# Reading mutations in a minibinder against an LTXXQ motif family protein

The target is an LTXXQ motif family protein from Piscirickettsiaceae, possibly just one domain of it.

Target sequence: MNHQPLNSSSFFQSIPGLVIAGMLAFSAVQAQTPTQGVAQANGLCKNSYSLISYELRPRSMPRFIMALEGDLALSPEQRKQLKQVTDYVPKNVLPMRDEIKAFETKIVEDFVQNGQTPEQLASRLDELQAMKRRLAEEDIRVFNQIKDLLTPAQYQEAVKRAW

Starting binder: MTVEERAKALLDYLAKYPDDKAVNWYIGLAAEKIPVILKIPDRKEANAEIKELVERVLSNVEEHLAEKAKKEGQ

This is the structural model for those sequences.
């Protein structure tokens, strides 16, 4: 019986399907579970970068909406706007996460290795807080852009499927 | 380059740089799109969607990597 032996039987019977399987295999090395895969795909660790918990928003809206373009009947103009938002994230948002990680790493080294106190670290903790605030603002702004490019009906359907 | 050659190049890149956040971001489209494609009952339509998905991921990654190489002066 030639039915979905990996929950995707007909999907993996083509060369494009095998390419997708390979891409997911490498992503699975980075993400151990579907929840981790969604978190990894969002470009976020569950603990490090955001003021707002990712457990409360399990979907990357740009990529999720892009996956639903057909189901939501997105117009060509909506698809163009969606691509612009989707491309914005790796160019402008993900580097902010790298900067925060590097900054946190130095702070941890200072109090672990050099015994620095909260008072000695105060200005750098303030700077870290400002960096995380700006990242949270960017995450919200990206979400707003996705919502604004959709009709209310498309948005309601997307939220129903995402959450 | 053929789609197959481009796909192999991407997989080779991922084997070497599995932690590349931007490439993983674009691959995340595949993770989101697969459940949608699996619901398509017509196999020809589903295969066309898979082919389009591969092309979209390849194009986005190739554009990203080209921009990265330009910034690094190489």
């Amino acid at each position: 019986m030639n039915h979905q032996p990996l929950n995707s039987s007909s999907f993996f019977q083509s060369i494009p399907g095998l390419v997708i399987a390979g891409m997911l295999a490498f992503s699975a090395v980075q993400a151990q579970t579907p929840t981790q895969g969604v978190a990894q795909a969002n470009g976020l660790c569950k603990n490090s970068y955001s003021l707002i918990s990712y457990e409360l928003r399990p979907r990357s809206m740009p990529r999720f909406i892009m996956a639903l373009e057909g189901d939501l009947a997105l117009s060509p103009e909506q698809r163009k706007q969606l691509k612009q938002v989707t491309d914005y994230v790796p160019k402008n948002v993900l580097p902010m996460r790298d900067e925060i990680k590097a900054f946190e790493t130095k702070i941890v080294e200072d109090f672990v290795q050099n015994g620095q106190t909260p008072e000695q670290l105060a200005s750098r903790l303030d700077e870290l807080q400002a960096m995380k605030r700006r990242l949270a603002e960017e995450d919200i702004r990206v979400f707003n852009q996705i919502k604004d490019l959709l009709t209310p009906a498309q948005y309601q359907e997307a939220v129903k499927r995402a959450w | 380059m053929t789609v197959e050659e481009r796909a192999k190049a991407l997989l080779d890149y991922l084997a070497k740089y599995p932690d590349d956040k931007a490439v993983n971001w674009y691959i995340g489209l595949a993770a989101e799109k697969i459940p949608v494609i699996l619901k398509i009952p017509d196999r020809k339509e589903a295969n066309a969607e898979i082919k389009e998905l591969v092309e979209r991921v390849l194009s986005n990654v190739e554009e990203h990597l080209a921009e990265k190489a330009k910034k690094e002066g190489q």

All structures here, and all judgments of whether a mutation helps, harms or preserves binding, are computed rather than measured.

## Step 1: L10Y+P18A

The binder with L10Y+P18A is predicted to bind far less avidly than the starting design, which remains the current lead. Binder L10, in helix 1, packs against target M23, while loop residue P18 only grazes target Q30. The variant has no reliable pose. A bulky tyrosine may fit poorly, or the loop may need proline's rigidity.

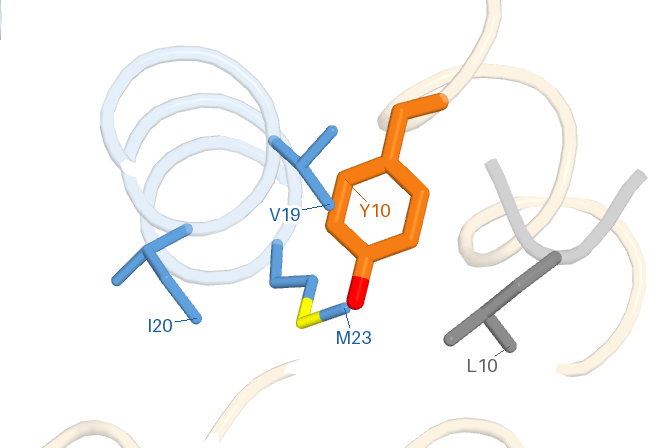
L10Y on the earlier design's pose near target V19, I20 and M23, with the old side chain gray, the new one orange and target residues blue. Here and below, any dashes link polar atoms that lie close in one sampled model; only those that persist from model to model count as bonds in the text.

## Step 2: W25Y+R43P

After W25Y+R43P, predicted binding is much looser. Binder W25, in helix 2, nestles among target P62, R63, T86, V89, P90 and L94, with backbone hydrogen bonds involving R63 and T86. Binder R43 merely brushes target S10 and Q13. No dependable pose emerges. Tyrosine may underfill the tryptophan site, but proline could also disturb helix 3.

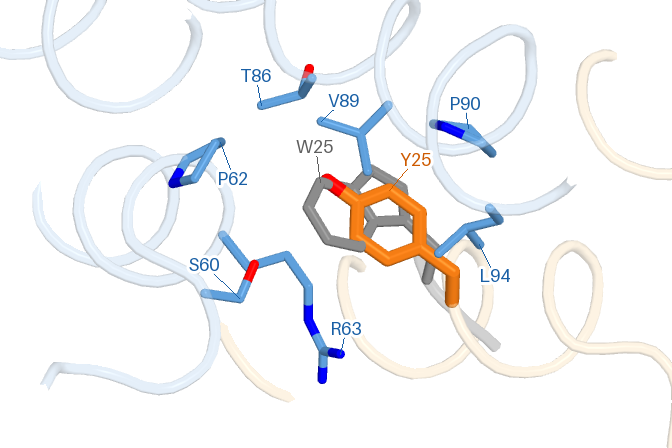
W25Y beside target P62, R63, T86, V89, P90 and L94.

## Step 3: E32Q+E67V

E32Q+E67V leaves the binder's predicted hold looser. Binder E32 in helix 2 forms a salt bridge with target R59, and E67 in helix 3 forms one with target K91. Q32 instead hydrogen-bonds to the backbone of target F64, and V67 finds no lasting partner. The lost charge pairs plausibly outweigh a new one between binder K33 and target E69.

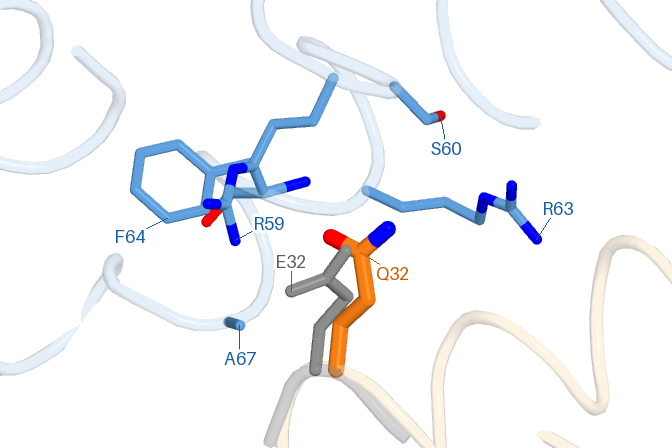
E32Q near target R59, R63, F64 and A67.

## Step 4: K33E

With K33E, the binder is expected to bind far less avidly than the current lead. Binder K33, in helix 2, rests against target A67, and the variant cannot be placed with confidence. Step 3 shows that this lysine can reach target E69, so a glutamate may be repelled there.

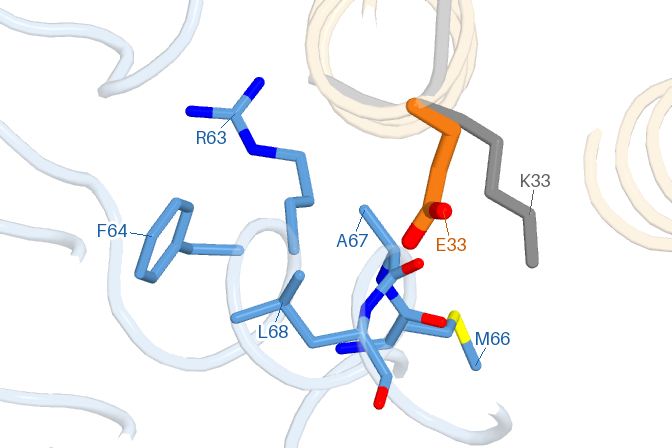
K33E on the earlier design's pose, near target M66, A67 and L68.

## Step 5: I34Q+E63L

After I34Q+E63L, predicted binding is about as before, and the lead stands. In helix 2, binder I34 touches target F11, I20 and L24, whereas Q34 keeps only F11. In helix 3, L63 gives up the salt bridge from E63 to target K83, but also removes a negative charge near target D87. These contacts may matter little, or losses and gains may cancel.

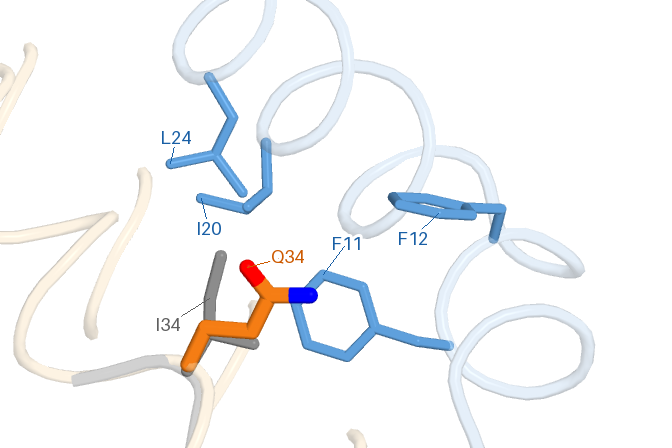
I34Q near target F11, F12, I20 and L24.

## Step 6: L14D+K21A

L14D+K21A loosens the modelled hold on the target. Binder L14, in helix 1, lies against target F26. Binder K21, in helix 2, leans on target L94 and forms a salt bridge with D98. The variant's pose is uncertain. Aspartate suits an aromatic neighbour poorly, and alanine offers D98 no polar partner, so either could be responsible.

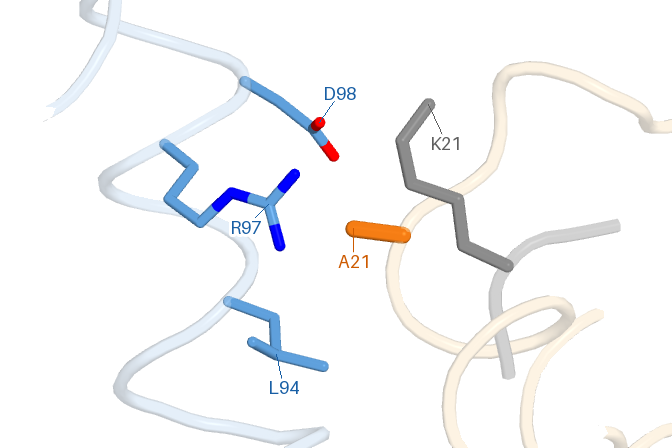
K21A near target L94, R97 and D98.

## Step 7: I50L

The binder with I50L is predicted to bind less avidly than the current lead. Binder I50, in helix 3, packs against target F11 and P16, but the leucine variant yields no trustworthy pose. The two residues are equally large and similarly hydrophobic, which suggests that the position of the branch matters.

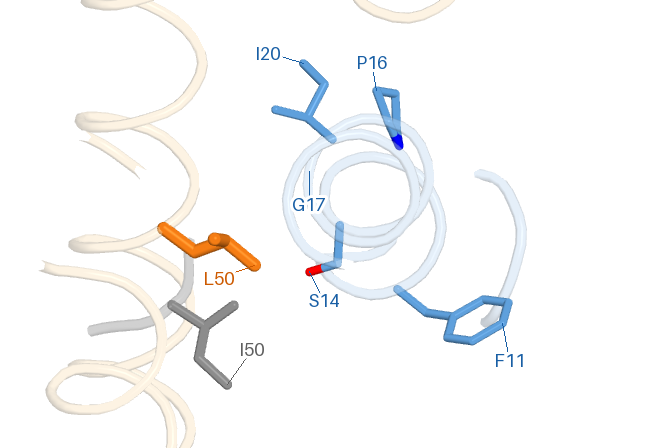
I50L near target F11, P16 and I20.

## Step 8: R56Y

After R56Y, predicted binding is tighter, and this variant becomes the current lead. Binder R56, in helix 3, touches target M66 and pairs with E69. Y56 keeps M66 and both packs against and hydrogen-bonds to target D87. A ring tipped with a hydroxyl seems well suited to this partly greasy, partly polar surface.

Other contacts rearrange. Binder K33 takes over the salt bridge to target E69, binder E32 switches from target R59 to R63, and binder N60 loses its hydrogen bond to target K83.

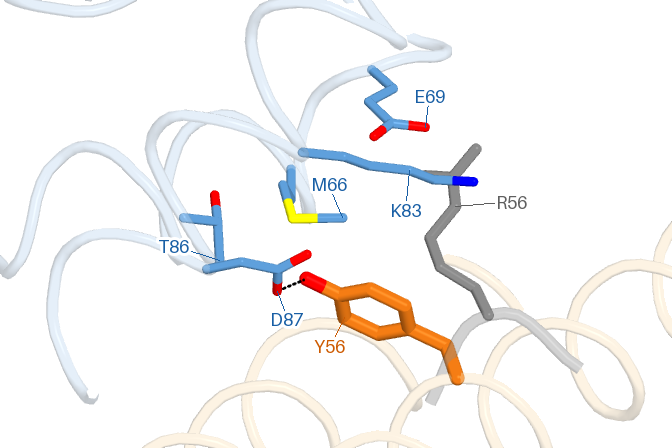
R56Y among target M66, E69, K83, T86 and D87.

## Step 9: N47R+V54I

N47R+V54I leaves the predicted hold roughly as it was, and neither helix 3 mutation is kept. Binder N47 packs on target F11, which R47 only skims. Binder V54 now sits against target I20 and A21, and I54 adds G17. The extra hydrophobic contact brings no evident net benefit in this pair.

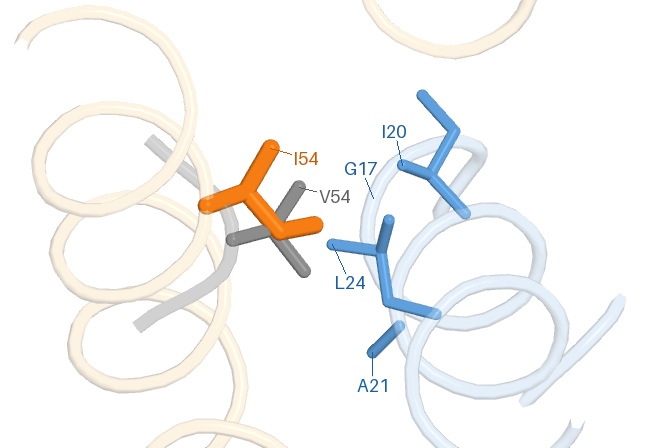
V54I near target G17, I20, A21 and L24.

## Step 10: L29V+K70A

The binder with L29V+K70A is expected to bind more avidly, and both mutations join the current lead. In helix 2, V29 touches target R63 and M66 just as L29 does. Position 70, in helix 3, has no persistent target contact as either residue. Binder E32 returns from target R63 to R59. The smaller valine may let helix 2 settle better, but its effect cannot be separated from that of K70A.

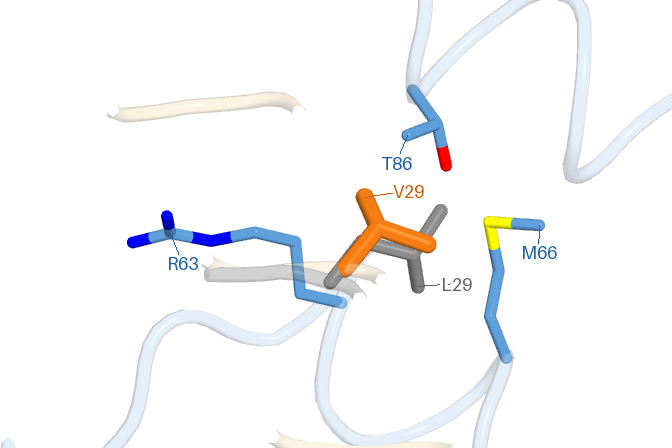
L29V beside target R63, M66 and T86.

## Step 11: V29I+N60H

After V29I+N60H, computed binding is essentially unchanged, so the lead stays. Binder I29 keeps target R63 and M66 and also reaches T86. In helix 3, H60 packs against and hydrogen-bonds to target D87, which N60 hardly touches. Meanwhile, binder E32, I34 and V57 each lose some packing, perhaps offsetting these gains.

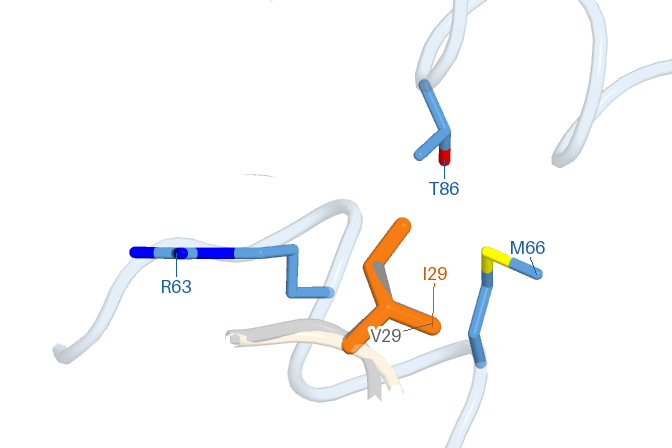
V29I beside target R63, M66 and T86.

## Step 12: K21S+K51E

K21S+K51E tightens the predicted hold, and the pair is carried forward in a new lead. Binder K21 lies along target L94, R97 and D98, with a salt bridge to D98. S21 keeps L94 and hydrogen-bonds to D98. Position 51, in helix 3, has no steady partner before or after.

The pose shifts: binder E32 gains target F64, while helix 1 loses contacts with target I20 and L24. Serine may help by removing a positive charge near target R97, though K51E could also contribute.

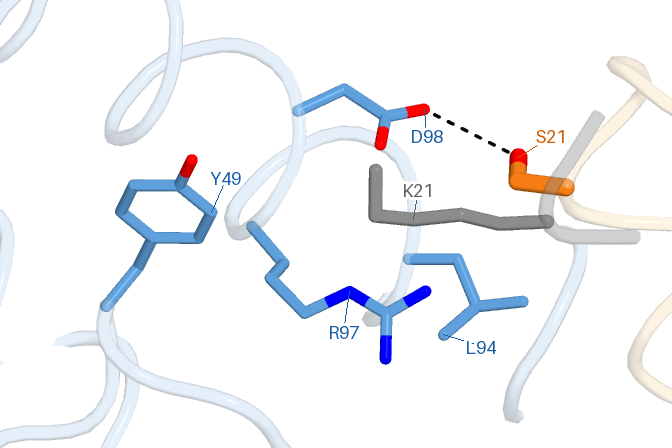
K21S near target L94, R97 and D98.

## Step 13: E32W+Y56M

With E32W+Y56M, the binder is predicted to bind less avidly than the current lead. Binder W32 still touches target R63 and F64 but cannot form the salt bridge to R59. Binder M56 keeps target M66 and K83 but loses the hydrogen bond to D87. The pose moves, and binder E52 parts from target K83. Although new contacts form elsewhere, hydrophobic packing appears a poor substitute for these polar links.

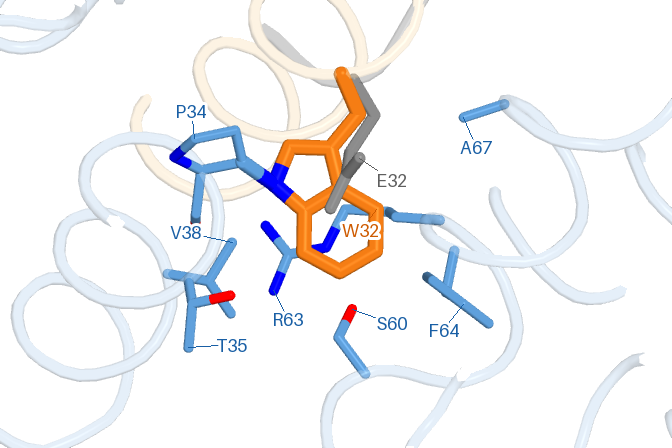
E32W near target R63, F64 and A67, with the old binder laid onto the new pose.

## Step 14: W25R

After W25R, predicted binding is far looser. Binder W25 still occupies its site between target P62 and L94, and with arginine no credible pose is found. Unlike step 2, this step isolates the position. A flexible, charged chain presumably cannot replace the broad indole ring against proline, valine and leucine.

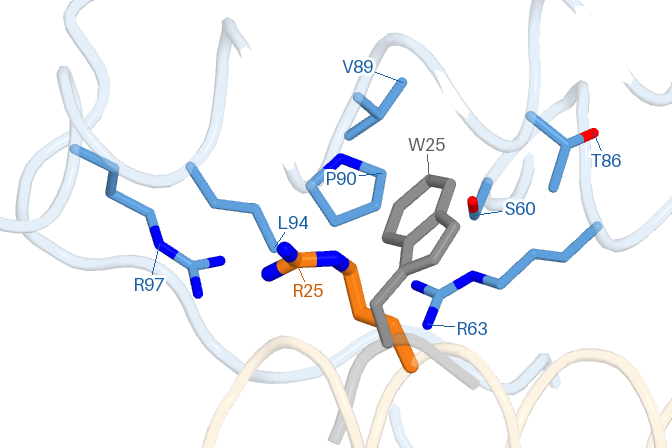
W25R on the earlier design's pose, among target R63, T86, V89, P90 and L94.

## Step 15: S21T

S21T leaves the modelled hold much looser. Binder T21 touches target L94 and hydrogen-bonds to D98 just as serine does, so these contacts do not explain the drop. The binder adopts a different pose, however. Since unbranched lysine and serine are both accommodated, threonine's branch next to the backbone may be the obstacle.

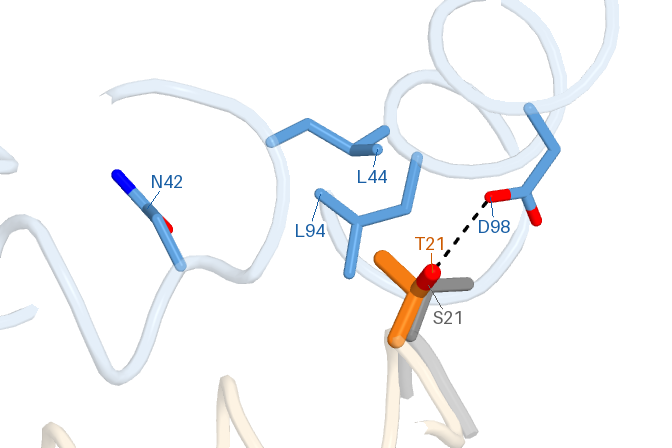
S21T near target L94 and D98, with the old binder laid onto the new pose.

## Step 16: N60V

The binder with N60V is expected to bind far less avidly than the current lead. Binder position 60 only grazes target D87 with either residue, and the pose shifts, adding hydrophobic contacts elsewhere. The contacts offer no clear explanation. Histidine is tolerated in step 11, so the position may prefer a polar residue, or valine may sit badly in helix 3.

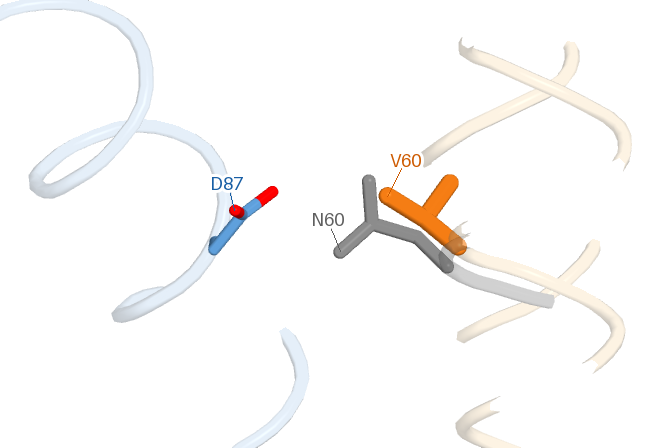
N60V near target D87, with the old binder laid onto the new pose.

## What the target wants

The best design is the lead from step 12, carrying K21S+L29V+K51E+R56Y+K70A. Its predicted binding is far stronger than that of the starting design, and its interface is modelled with confidence.

Final binder: MTVEERAKALLDYLAKYPDDSAVNWYIGVAAEKIPVILKIPDRKEANAEIEELVEYVLSNVEEHLAEKAAKEGQ

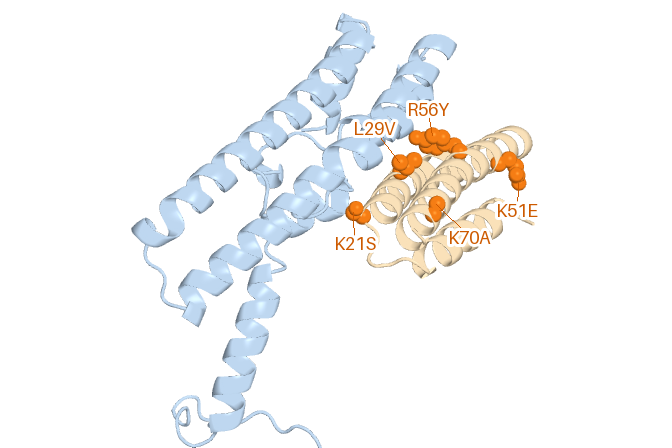
The whole final complex, with the target pale blue, the binder pale orange and side chains that differ from the start as orange spheres.

The predictions favor an interface carried by binder helix 2, with support from helix 3, against a mostly helical target surface. At its centre they favor W25, packed among target P62, R63, T86, V89, P90 and L94. Binder Y26 and Y56 combine ring packing with hydrogen bonds to target D87, and R56Y is the one gain traceable to a single mutation. Valine or isoleucine at binder position 29 covers target R63 and M66, while a small serine at 21 meets target L94 and D98.

Around this core, the predictions favor complementary charges: binder E32 with target R59, binder K33 with target E69, and binder E52 with target K83. They disfavor replacing W25, reversing the charge at 33, and placing threonine at 21 or valine at 60. Leucine at 50 also fares poorly in the starting design. Extra hydrophobic contact alone is no dependable route to better predicted binding, especially when it costs a polar partner or moves the pose.